Target, DUF2493 domain-containing protein: MKVIVAGSRGITDYELIRTALDEARNRGLNITAIVDGMARGIDCLASRYATENGIDNIRVAADWKRYGKGAGILRNEQMAEIADALIAVWDGKSPGTLHMIECAKAKGLKNISIISVDKGIKTTTLLAGGNE

Starting binder, a nanobody (VHH): QVQLVESGGGLVQVGGSLRLSCVVSGSISRLYYMGWYRQAPGKRREMVADILYDDDIDYAGSVKGRFTISRDNAKKTSYLQMNNVKPEDTGVYYCRLIGRGDYWGQGTQVTVSS

Modelled complex:
Amino acid sequence: MKVIVAGSRGITDYELIRTALDEARNRGLNITAIVDGMARGIDCLASRYATENGIDNIRVAADWKRYGKGAGILRNEQMAEIADALIAVWDGKSPGTLHMIECAKAKGLKNISIISVDKGIKTTTLLAGGNE
Amino acid sequence: QVQLVESGGGLVQVGGSLRLSCVVSGSISRLYYMGWYRQAPGKRREMVADILYDDDIDYAGSVKGRFTISRDNAKKTSYLQMNNVKPEDTGVYYCRLIGRGDYWGQGTQVTVSS
Repeated sequence: MKVIVAGSRGITDYELIRTALDEARNRGLNITAIVDGMARGIDCLASRYATENGIDNIRVAADWKRYGKGAGILRNEQMAEIADALIAVWDGKSPGTLHMIECAKAKGLKNISIISVDKGIKTTTLLAGGNE
Repeated sequence: QVQLVESGGGLVQVGGSLRLSCVVSGSISRLYYMGWYRQAPGKRREMVADILYDDDIDYAGSVKGRFTISRDNAKKTSYLQMNNVKPEDTGVYYCRLIGRGDYWGQGTQVTVSS
């Protein structure tokens, strides 16, 4: 599966990402590529994980020059078009991460994991994607 | 297929007000990004105002404090309230939607007269 890894730019804990991805693979998720949006924080850590584990990394850049404020919208939608699953690491506040989750749901991705981080406490939520 | 239709353009006197509307039709559930742009004769199309899904709004410096952008997701409509208009506000006004593609309306003429 091609897996989007997205998250709040303020979360820089690599062990959080490594543990999340290792656990997903141990549950039987066959990760053939990691898809990230080239943002700071989680996106960079996901790219590092892909490199260290010999997993293909599909990086999708936002075209800020062409689309300005709307570039992140198109980038997130492009990632949802490419991928089969989402792992989101979210501080409960980042609107960009929330939008990525909404794109995955709207596209009907069948595997959506939301790892909520609040004051160091980790909570994982598993969602079935798609509009109903 | 997504379509954008602007309305509310026309003649307005200097210092007057005008409200533009942009109605979005087609398979779209939310207006994640709405923008208003304008093009004066012989000039490039420029951003006037835009609004993101979290209500993050930007204005061009030339309209800040005079124009207000808003969005109604239930009606699939964006508005541009133009107050205290100036001759330099004359041009064709276009709405833009970014979400499930990049879409433009056909434009509505605004002419500011003395």

Residues are numbered sequentially along each chain as shown, not by an antibody scheme. Every structure and every binding outcome below is computed; none is measured in an experiment.

The binder sits on a mostly helical face of the target. The target's Tyr67, Gly70, Ile73, Leu74 and His99 offer contact surface, together with Pro95. Charge comes from the target's Lys69, which lies in a loop, and from its Glu77 and Glu102. In the starting model, binder Arg30 in CDR1 forms a salt bridge with target Glu102, while binder Asp56 and Asp58 in CDR2 do the same with target Lys69. Binder Tyr32, Tyr33, Leu52 and Tyr53 cover the middle of the site. In CDR3, binder Ile98 and Asp102 rest against target Tyr67, and the backbone of binder Arg100 hydrogen-bonds to target Glu77. This is the first working design.

## Candidate 1: Arg100→Gly

The binder with Arg100→Gly is predicted to outbind the working design. Position 100 is in CDR3, facing target Glu77. The hydrogen bond there comes from the binder's backbone, so it survives when the side chain is removed. The arginine side chain has no listed contact of its own, which suggests it is dispensable here, but the contacts do not explain why removing it helps. The working design now carries Gly100.

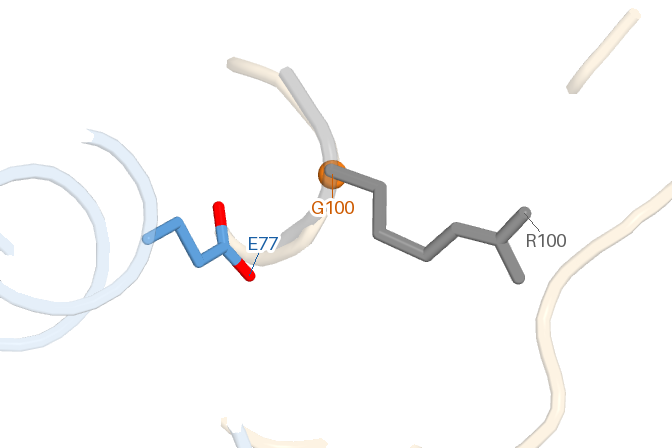
Binder Arg100→Gly beside target Glu77, with the old side chain in gray, the new one in orange and the target in blue. Here and below, any dashes link polar atoms that lie close in one sampled model; the text counts only contacts that most of the models share.

## Candidate 2: Asp54→Phe, Gly99→Ser, Gly100→Arg

Should the binder carry Asp54→Phe, Gly99→Ser and Gly100→Arg, its affinity for the target is expected to rise. In CDR2, Asp54 touches only target Pro95; Phe54 covers both Pro95 and Leu98. In CDR3, Ser99 keeps the slight contacts glycine had with target Ile73, Leu74 and Glu77. Arg100 now only grazes Leu74 and Glu77, and the backbone hydrogen bond is gone. Elsewhere, binder Leu52 gains contact with target Ile73, Tyr53 with Gly96, and Asp56 with Lys69. A large aromatic ring probably suits the nonpolar Pro95 and Leu98 better than a charged aspartate does, though the three substitutions are not separated. All three join the working design.

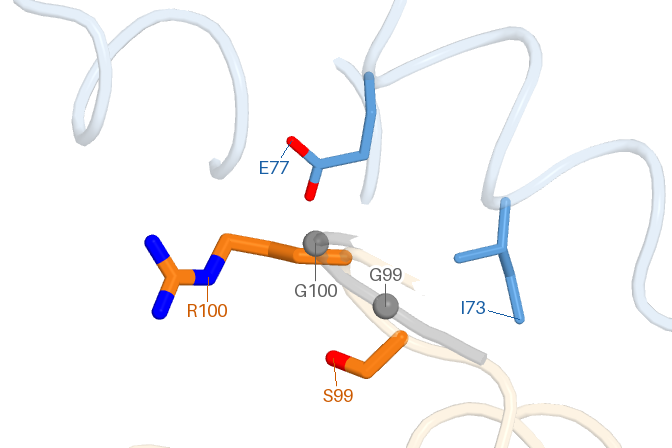
Binder Gly100→Arg and Gly99→Ser, with target Ile73 and Glu77.

## Candidate 3: Tyr32→Ser, Asp50→Glu, Tyr53→Val

The trio Tyr32→Ser, Asp50→Glu and Tyr53→Val seems to diminish predicted affinity, and severely. In CDR1, Tyr32 lies against target Ile73 and His99 and hydrogen-bonds to Glu102; Ser32 keeps only Ile73. In CDR2, Tyr53 spans target Ile73, Pro95, Gly96 and His99, while Val53 reaches His99 alone. Glu50 retains the negative charge of Asp50 but loses its salt bridge with target Lys69, merely resting against it. Binder Tyr33 and Asp56 also lose contacts with Lys69. The smaller side chains at 32 and 53 likely leave surface uncovered, but the share owed to each substitution is unknown. The working design is unchanged.

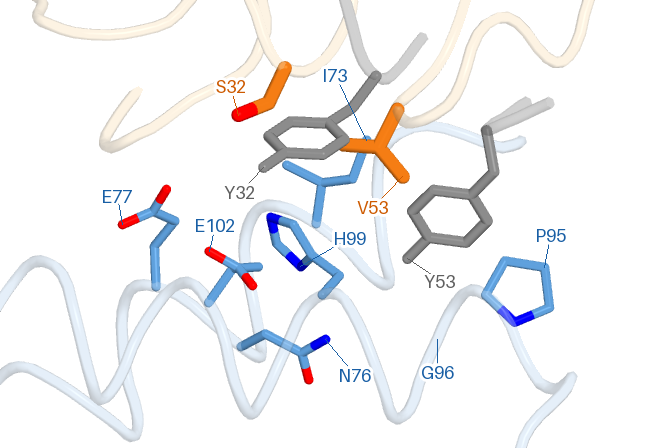
Binder Tyr53→Val and Tyr32→Ser, among target Ile73, Asn76, Glu77, Pro95, Gly96, His99 and Glu102.

## Candidate 4: Ile98→Val, Gly101→Pro

So here's the deal with the Ile98→Val, Gly101→Pro variant: it is predicted to bind the target much worse. Both positions are in CDR3. Ile98 fills a patch made by target Tyr67, Gly70, Ile73 and Leu74, while Gly101 only brushes Leu74. With both changed, the binder's placement can no longer be modelled with confidence, so there are no new contacts to compare. Proline is far more rigid than glycine and may disturb the loop, but this pair cannot show which change matters. Ile98 and Gly101 stay.

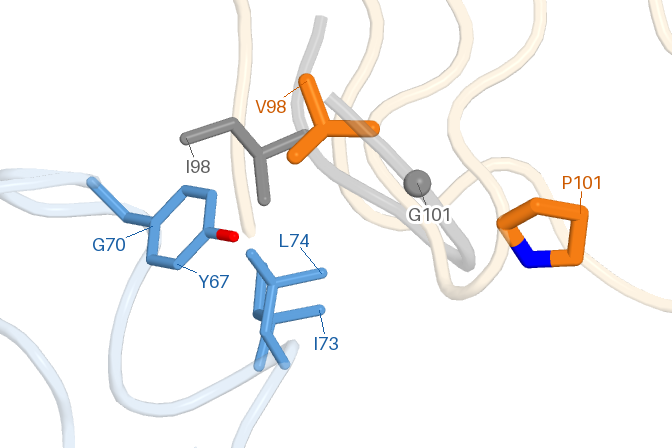
Binder Ile98→Val and Gly101→Pro, with target Tyr67, Gly70, Ile73 and Leu74.

## Candidate 5: Asp50→Trp, Arg100→Leu, Asp102→Gly

Versus the working design, the Asp50→Trp, Arg100→Leu, Asp102→Gly variant is probably much the weaker binder. Asp50 in CDR2 holds a salt bridge with target Lys69. In CDR3, Arg100 lightly touches target Leu74 and Glu77, and Asp102 lies against Tyr67. No reliable placement emerges for the new version. Tryptophan cannot replace aspartate's charge opposite a lysine, a plausible part of the loss, but the three changes remain entangled. The working design stands.

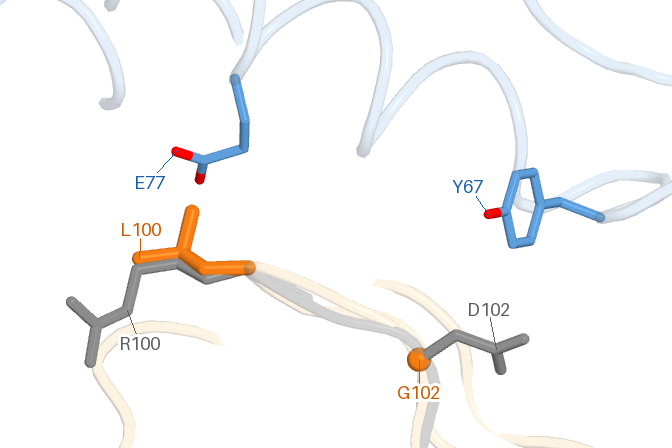
Binder Arg100→Leu and Asp102→Gly, the variant laid onto the earlier design's pose, with target Tyr67 and Glu77.

## Candidate 6: Phe54→Val

The binder with Phe54→Val is predicted to underperform the working design. This single substitution in CDR2 isolates the phenylalanine. Phe54 covers target Pro95 and Leu98; Val54 keeps Pro95 only. Binder Tyr53 gains a hydrogen bond to the backbone of Pro95 but gives up contact with target Ile73 and Gly96, and binder Leu52 also leaves Ile73. Valine is smaller and lacks the ring, so it likely covers too little of this nonpolar patch. Phe54 is retained.

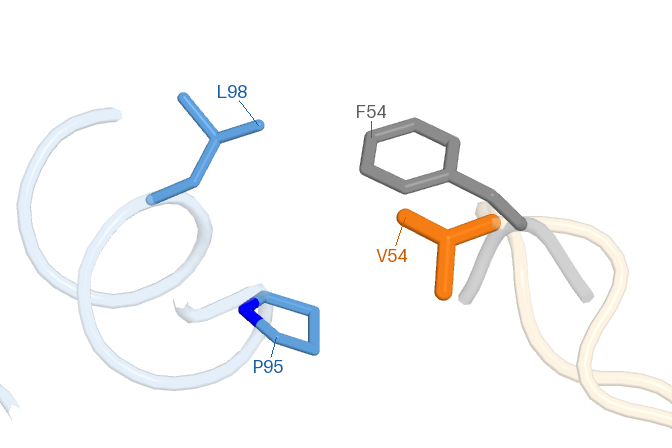
Binder Phe54→Val beside target Pro95 and Leu98.

## Candidate 7: Tyr53→Ile, Ser99→His

Should the binder carry Tyr53→Ile and Ser99→His, its affinity for the target is expected to fall steeply. In CDR2, Tyr53 touches target Ile73, Pro95, Gly96 and His99; Ile53 keeps only Pro95. In CDR3, His99 grazes target Glu77 but no longer Ile73 or Leu74. The backbone of binder Arg100 recovers its hydrogen bond to Glu77, yet Asp50 loses its salt bridge with target Lys69, and Tyr32 and Asp56 each lose a contact. Isoleucine is greasy but smaller than tyrosine, which may explain the narrower reach at 53. The two substitutions are not separated, and neither is kept.

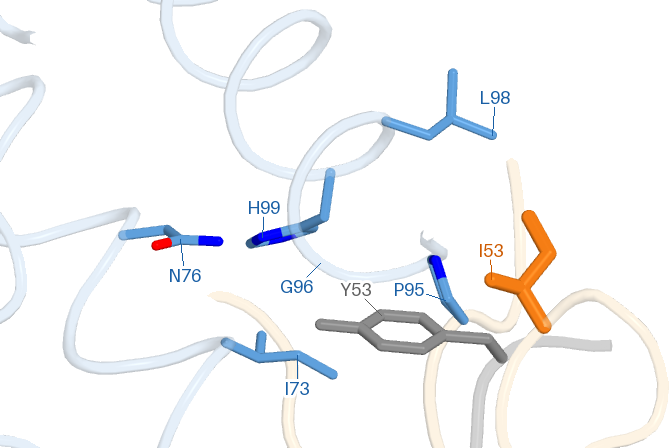
Binder Tyr53→Ile, with target Ile73, Asn76, Pro95, Gly96, Leu98 and His99.

## Candidate 8: Gly101→Pro

On its own, Gly101→Pro seems to diminish predicted affinity, again by a wide margin. Gly101 in CDR3 makes only a light contact with target Leu74, and Pro101 makes none that lasts. Its neighbor Arg100 actually gains: contact with Leu74, a backbone hydrogen bond to target Glu77 and a salt bridge with target Glu81. Against that, binder Arg96 loses its hydrogen bond to the backbone of target Arg66, Ile98 loses Tyr67, and Asp56 loses packing against Lys69. Proline's rigidity probably shifts the loop away from a better arrangement. This substitution alone is enough for a large predicted loss, so Candidate 4 says little about Ile98→Val. Gly101 remains.

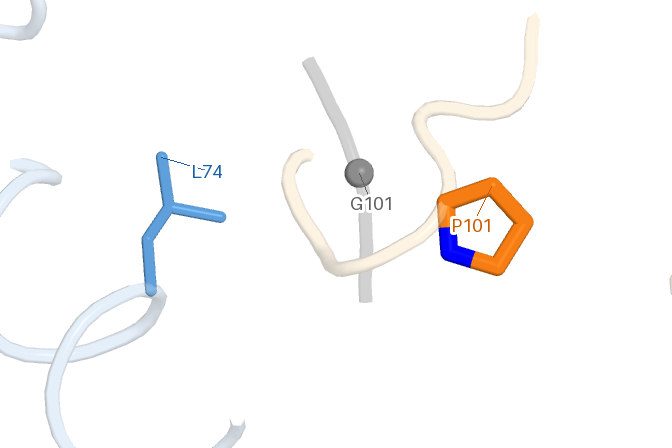
Binder Gly101→Pro beside target Leu74.

## Candidate 9: Asp50→Asn

So here's the deal with the Asp50→Asn variant: it is predicted to bind the target far worse. Asp50, in CDR2, forms a salt bridge with target Lys69. Asparagine is nearly the same size but uncharged, and the modelled complex loses its confident placement. The likely reason is the missing negative charge opposite the lysine. Asp50 stays in the working design.

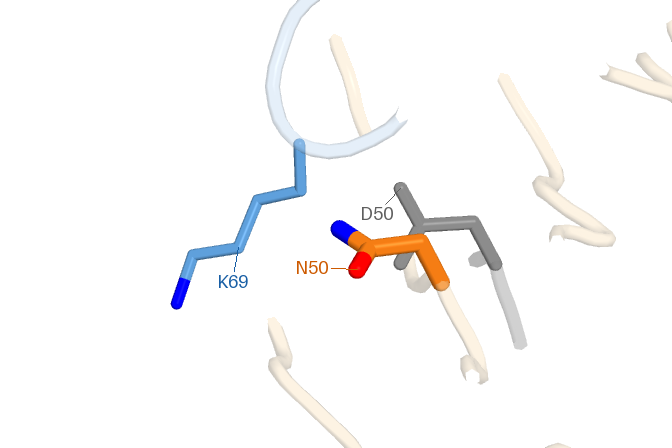
Binder Asp50→Asn beside target Lys69.

## Candidate 10: Ser29→Phe, Arg30→Ser

Versus the working design, the Ser29→Phe, Arg30→Ser variant is probably the stronger binder. Both positions are in CDR1. Ser29 has no steady partner on the target, whereas Phe29 lies against target Glu102, Cys103 and Ala106. Arg30 gives up its salt bridge with Glu102, and Ser30 replaces it with nothing. Binder Tyr32 adds packing against Glu102, Asp50 adds packing against Lys69, and the backbone of Arg100 regains its hydrogen bond to Glu77; Asp56 loses some packing on Lys69. The new aromatic surface may outweigh the lost charge pair, although the two changes are only seen together. The working design now carries Phe29 and Ser30.

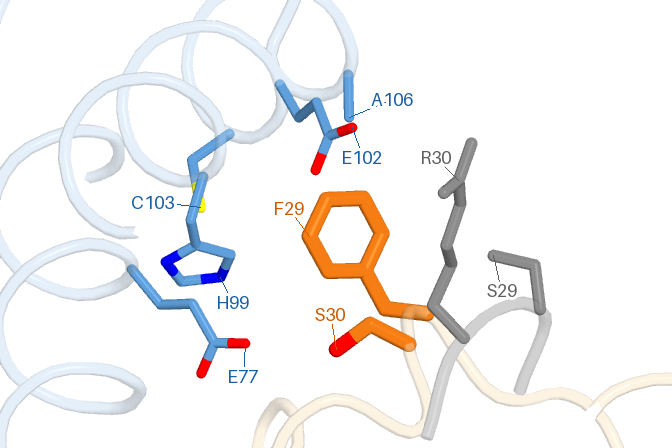
Binder Ser29→Phe and Arg30→Ser, the old binder laid onto the new pose, with target Glu77, His99, Glu102, Cys103 and Ala106.

## Candidate 11: Tyr32→Pro, Asp50→Ser

The binder with Tyr32→Pro and Asp50→Ser is predicted to underperform the working design. Tyr32 in CDR1 touches target Ile73, His99 and Glu102 and hydrogen-bonds to Glu102; Pro32 keeps only Ile73. Ser50 in CDR2 has no steady contact where Asp50 held target Lys69. Binder Phe29 also loses all three of its partners. Serine's lack of charge fits the loss at 50, but the pair does not divide the blame. Tyr32 and Asp50 stay.

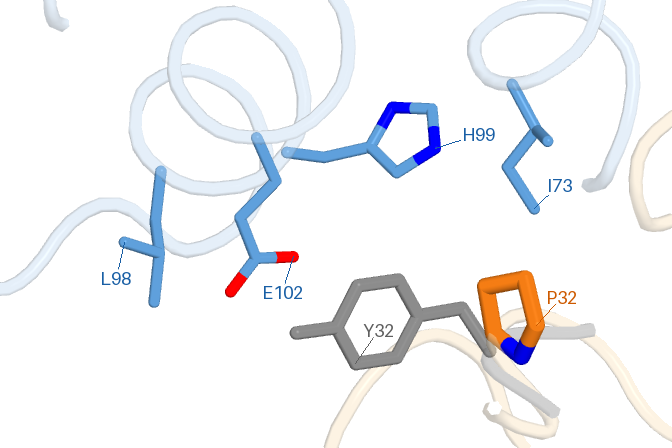
Binder Tyr32→Pro, with target Ile73, Leu98, His99 and Glu102.

## Candidate 12: Ser99→Arg, Arg100→Gly

Should the binder carry Ser99→Arg and Arg100→Gly, its affinity for the target is expected to hold about steady. In CDR3, Ser99 barely meets target Ile73 and Glu77; Arg99 lies against Ile73 and forms salt bridges with Glu77 and Glu102. Gly100 keeps the backbone hydrogen bond to Glu77 but loses arginine's packing there. Binder Phe29 drops its contacts with Glu102 and Cys103, and Tyr32 drops Ile73. The new charge pairs may roughly offset these losses. With no predicted gain, the working design keeps Ser99 and Arg100.

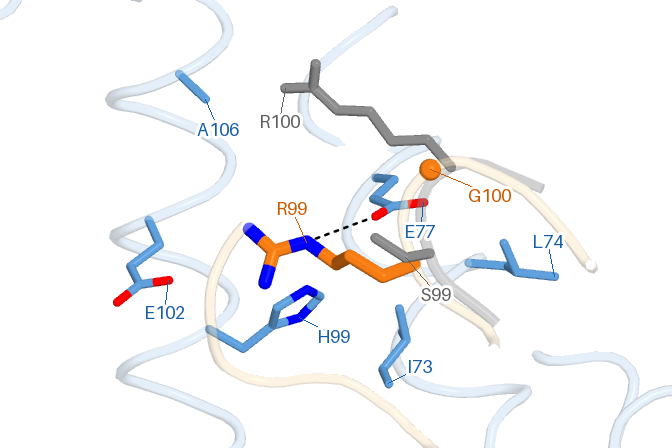
Binder Ser99→Arg and Arg100→Gly, with target Ile73, Leu74, Glu77, His99, Glu102 and Ala106.

## Candidate 13: Ser99→Arg

Without the glycine next door, Ser99→Arg seems to diminish predicted affinity greatly. Arg99 now makes only the faint contacts with target Ile73 and Glu77 that serine already had, and no salt bridge forms. Phe29 still loses Glu102 and Cys103. Two adjacent arginines carry like charges and much bulk, which may keep Arg99 from settling as it does beside Gly100. Ser99 is kept.

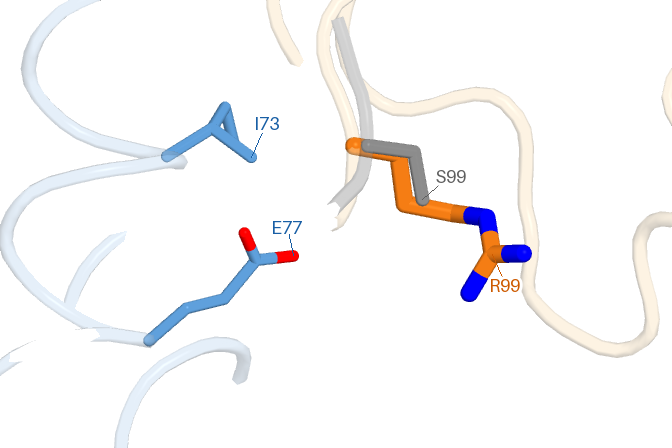
Binder Ser99→Arg beside target Ile73 and Glu77.

## Candidate 14: Arg96→Leu

So here's the deal with the Arg96→Leu variant: it is predicted to bind the target far worse. The side chain of Arg96, in CDR3, hydrogen-bonds to the backbone of target Arg66. Leu96 finds no steady contact. Leucine's side chain cannot hydrogen-bond, which probably accounts for at least part of the loss. Arg96 stays.

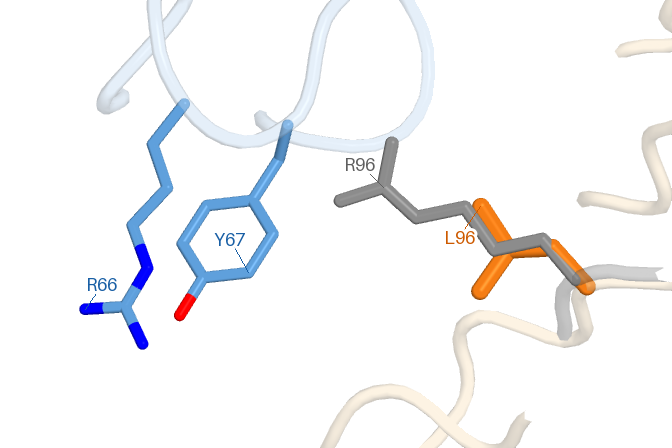
Binder Arg96→Leu, with target Arg66 and Tyr67.

## Candidate 15: Phe29→Tyr, Phe54→Val, Arg100→Ser

Versus the working design, the Phe29→Tyr, Phe54→Val, Arg100→Ser variant is probably the weaker binder. In CDR1, Tyr29 loses target Glu102, Cys103 and Ala106, all of which Phe29 touches. In CDR2, Val54 loses Pro95. In CDR3, Ser100 keeps the backbone hydrogen bond to target Glu77 and adds another hydrogen bond to it, in place of arginine's packing. Phe54→Val was already predicted to hurt by itself in Candidate 6, so the smaller side chain likely contributes; the other two shares are unresolved. None is carried forward.

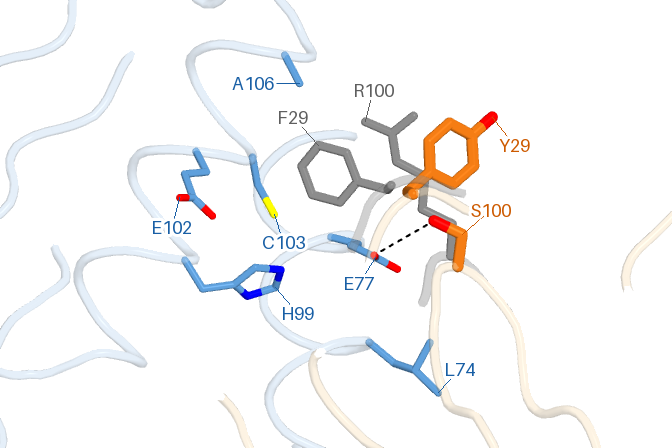
Binder Phe29→Tyr and Arg100→Ser, with target Leu74, Glu77, His99, Glu102, Cys103 and Ala106.

## The final design

The best design is the one reached at Candidate 10. It differs from the start by Ser29→Phe, Arg30→Ser, Asp54→Phe and Gly99→Ser, and is predicted to bind far better than the starting binder.

Final binder: QVQLVESGGGLVQVGGSLRLSCVVSGSIFSLYYMGWYRQAPGKRREMVADILYFDDIDYAGSVKGRFTISRDNAKKTSYLQMNNVKPEDTGVYYCRLISRGDYWGQGTQVTVSS

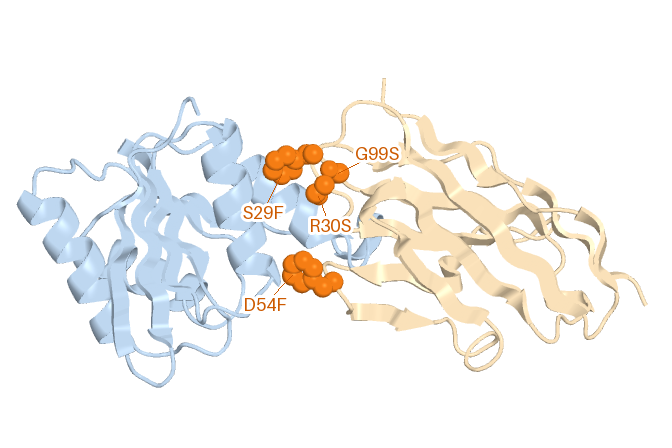
The whole final complex, target in pale blue and binder in pale orange, with side chains that differ from the start as orange spheres.

## What this target wants from a binder

The predictions favor a negative charge facing target Lys69. Asp50 is the best-tested case: neutral asparagine alone is costly, and longer glutamate, tried only in company, does not rescue its trio. Asp56 and Asp58 also pair with Lys69, but neither is varied.

Over target Pro95 and Leu98, the predictions favor a large aromatic side chain at binder position 54, where valine alone falls short. Tyrosine at 32 and 53 spans the central surface, and every smaller replacement appears in a weaker variant, though always with other changes. Phenylalanine at 29, near target Cys103 and Ala106, arrives with a predicted gain shared with Ser30.

In CDR3, the models favor arginine at 96, for its hydrogen bond to the backbone of target Arg66, and glycine at 101, where proline is best avoided. Ile98 fills a nonpolar patch, but its replacement is never tested alone. Position 100 is more forgiving: its backbone can hold target Glu77 even with glycine there. Position 99 depends on its neighbor, since arginine is tolerated beside Gly100 but predicted to be harmful beside Arg100.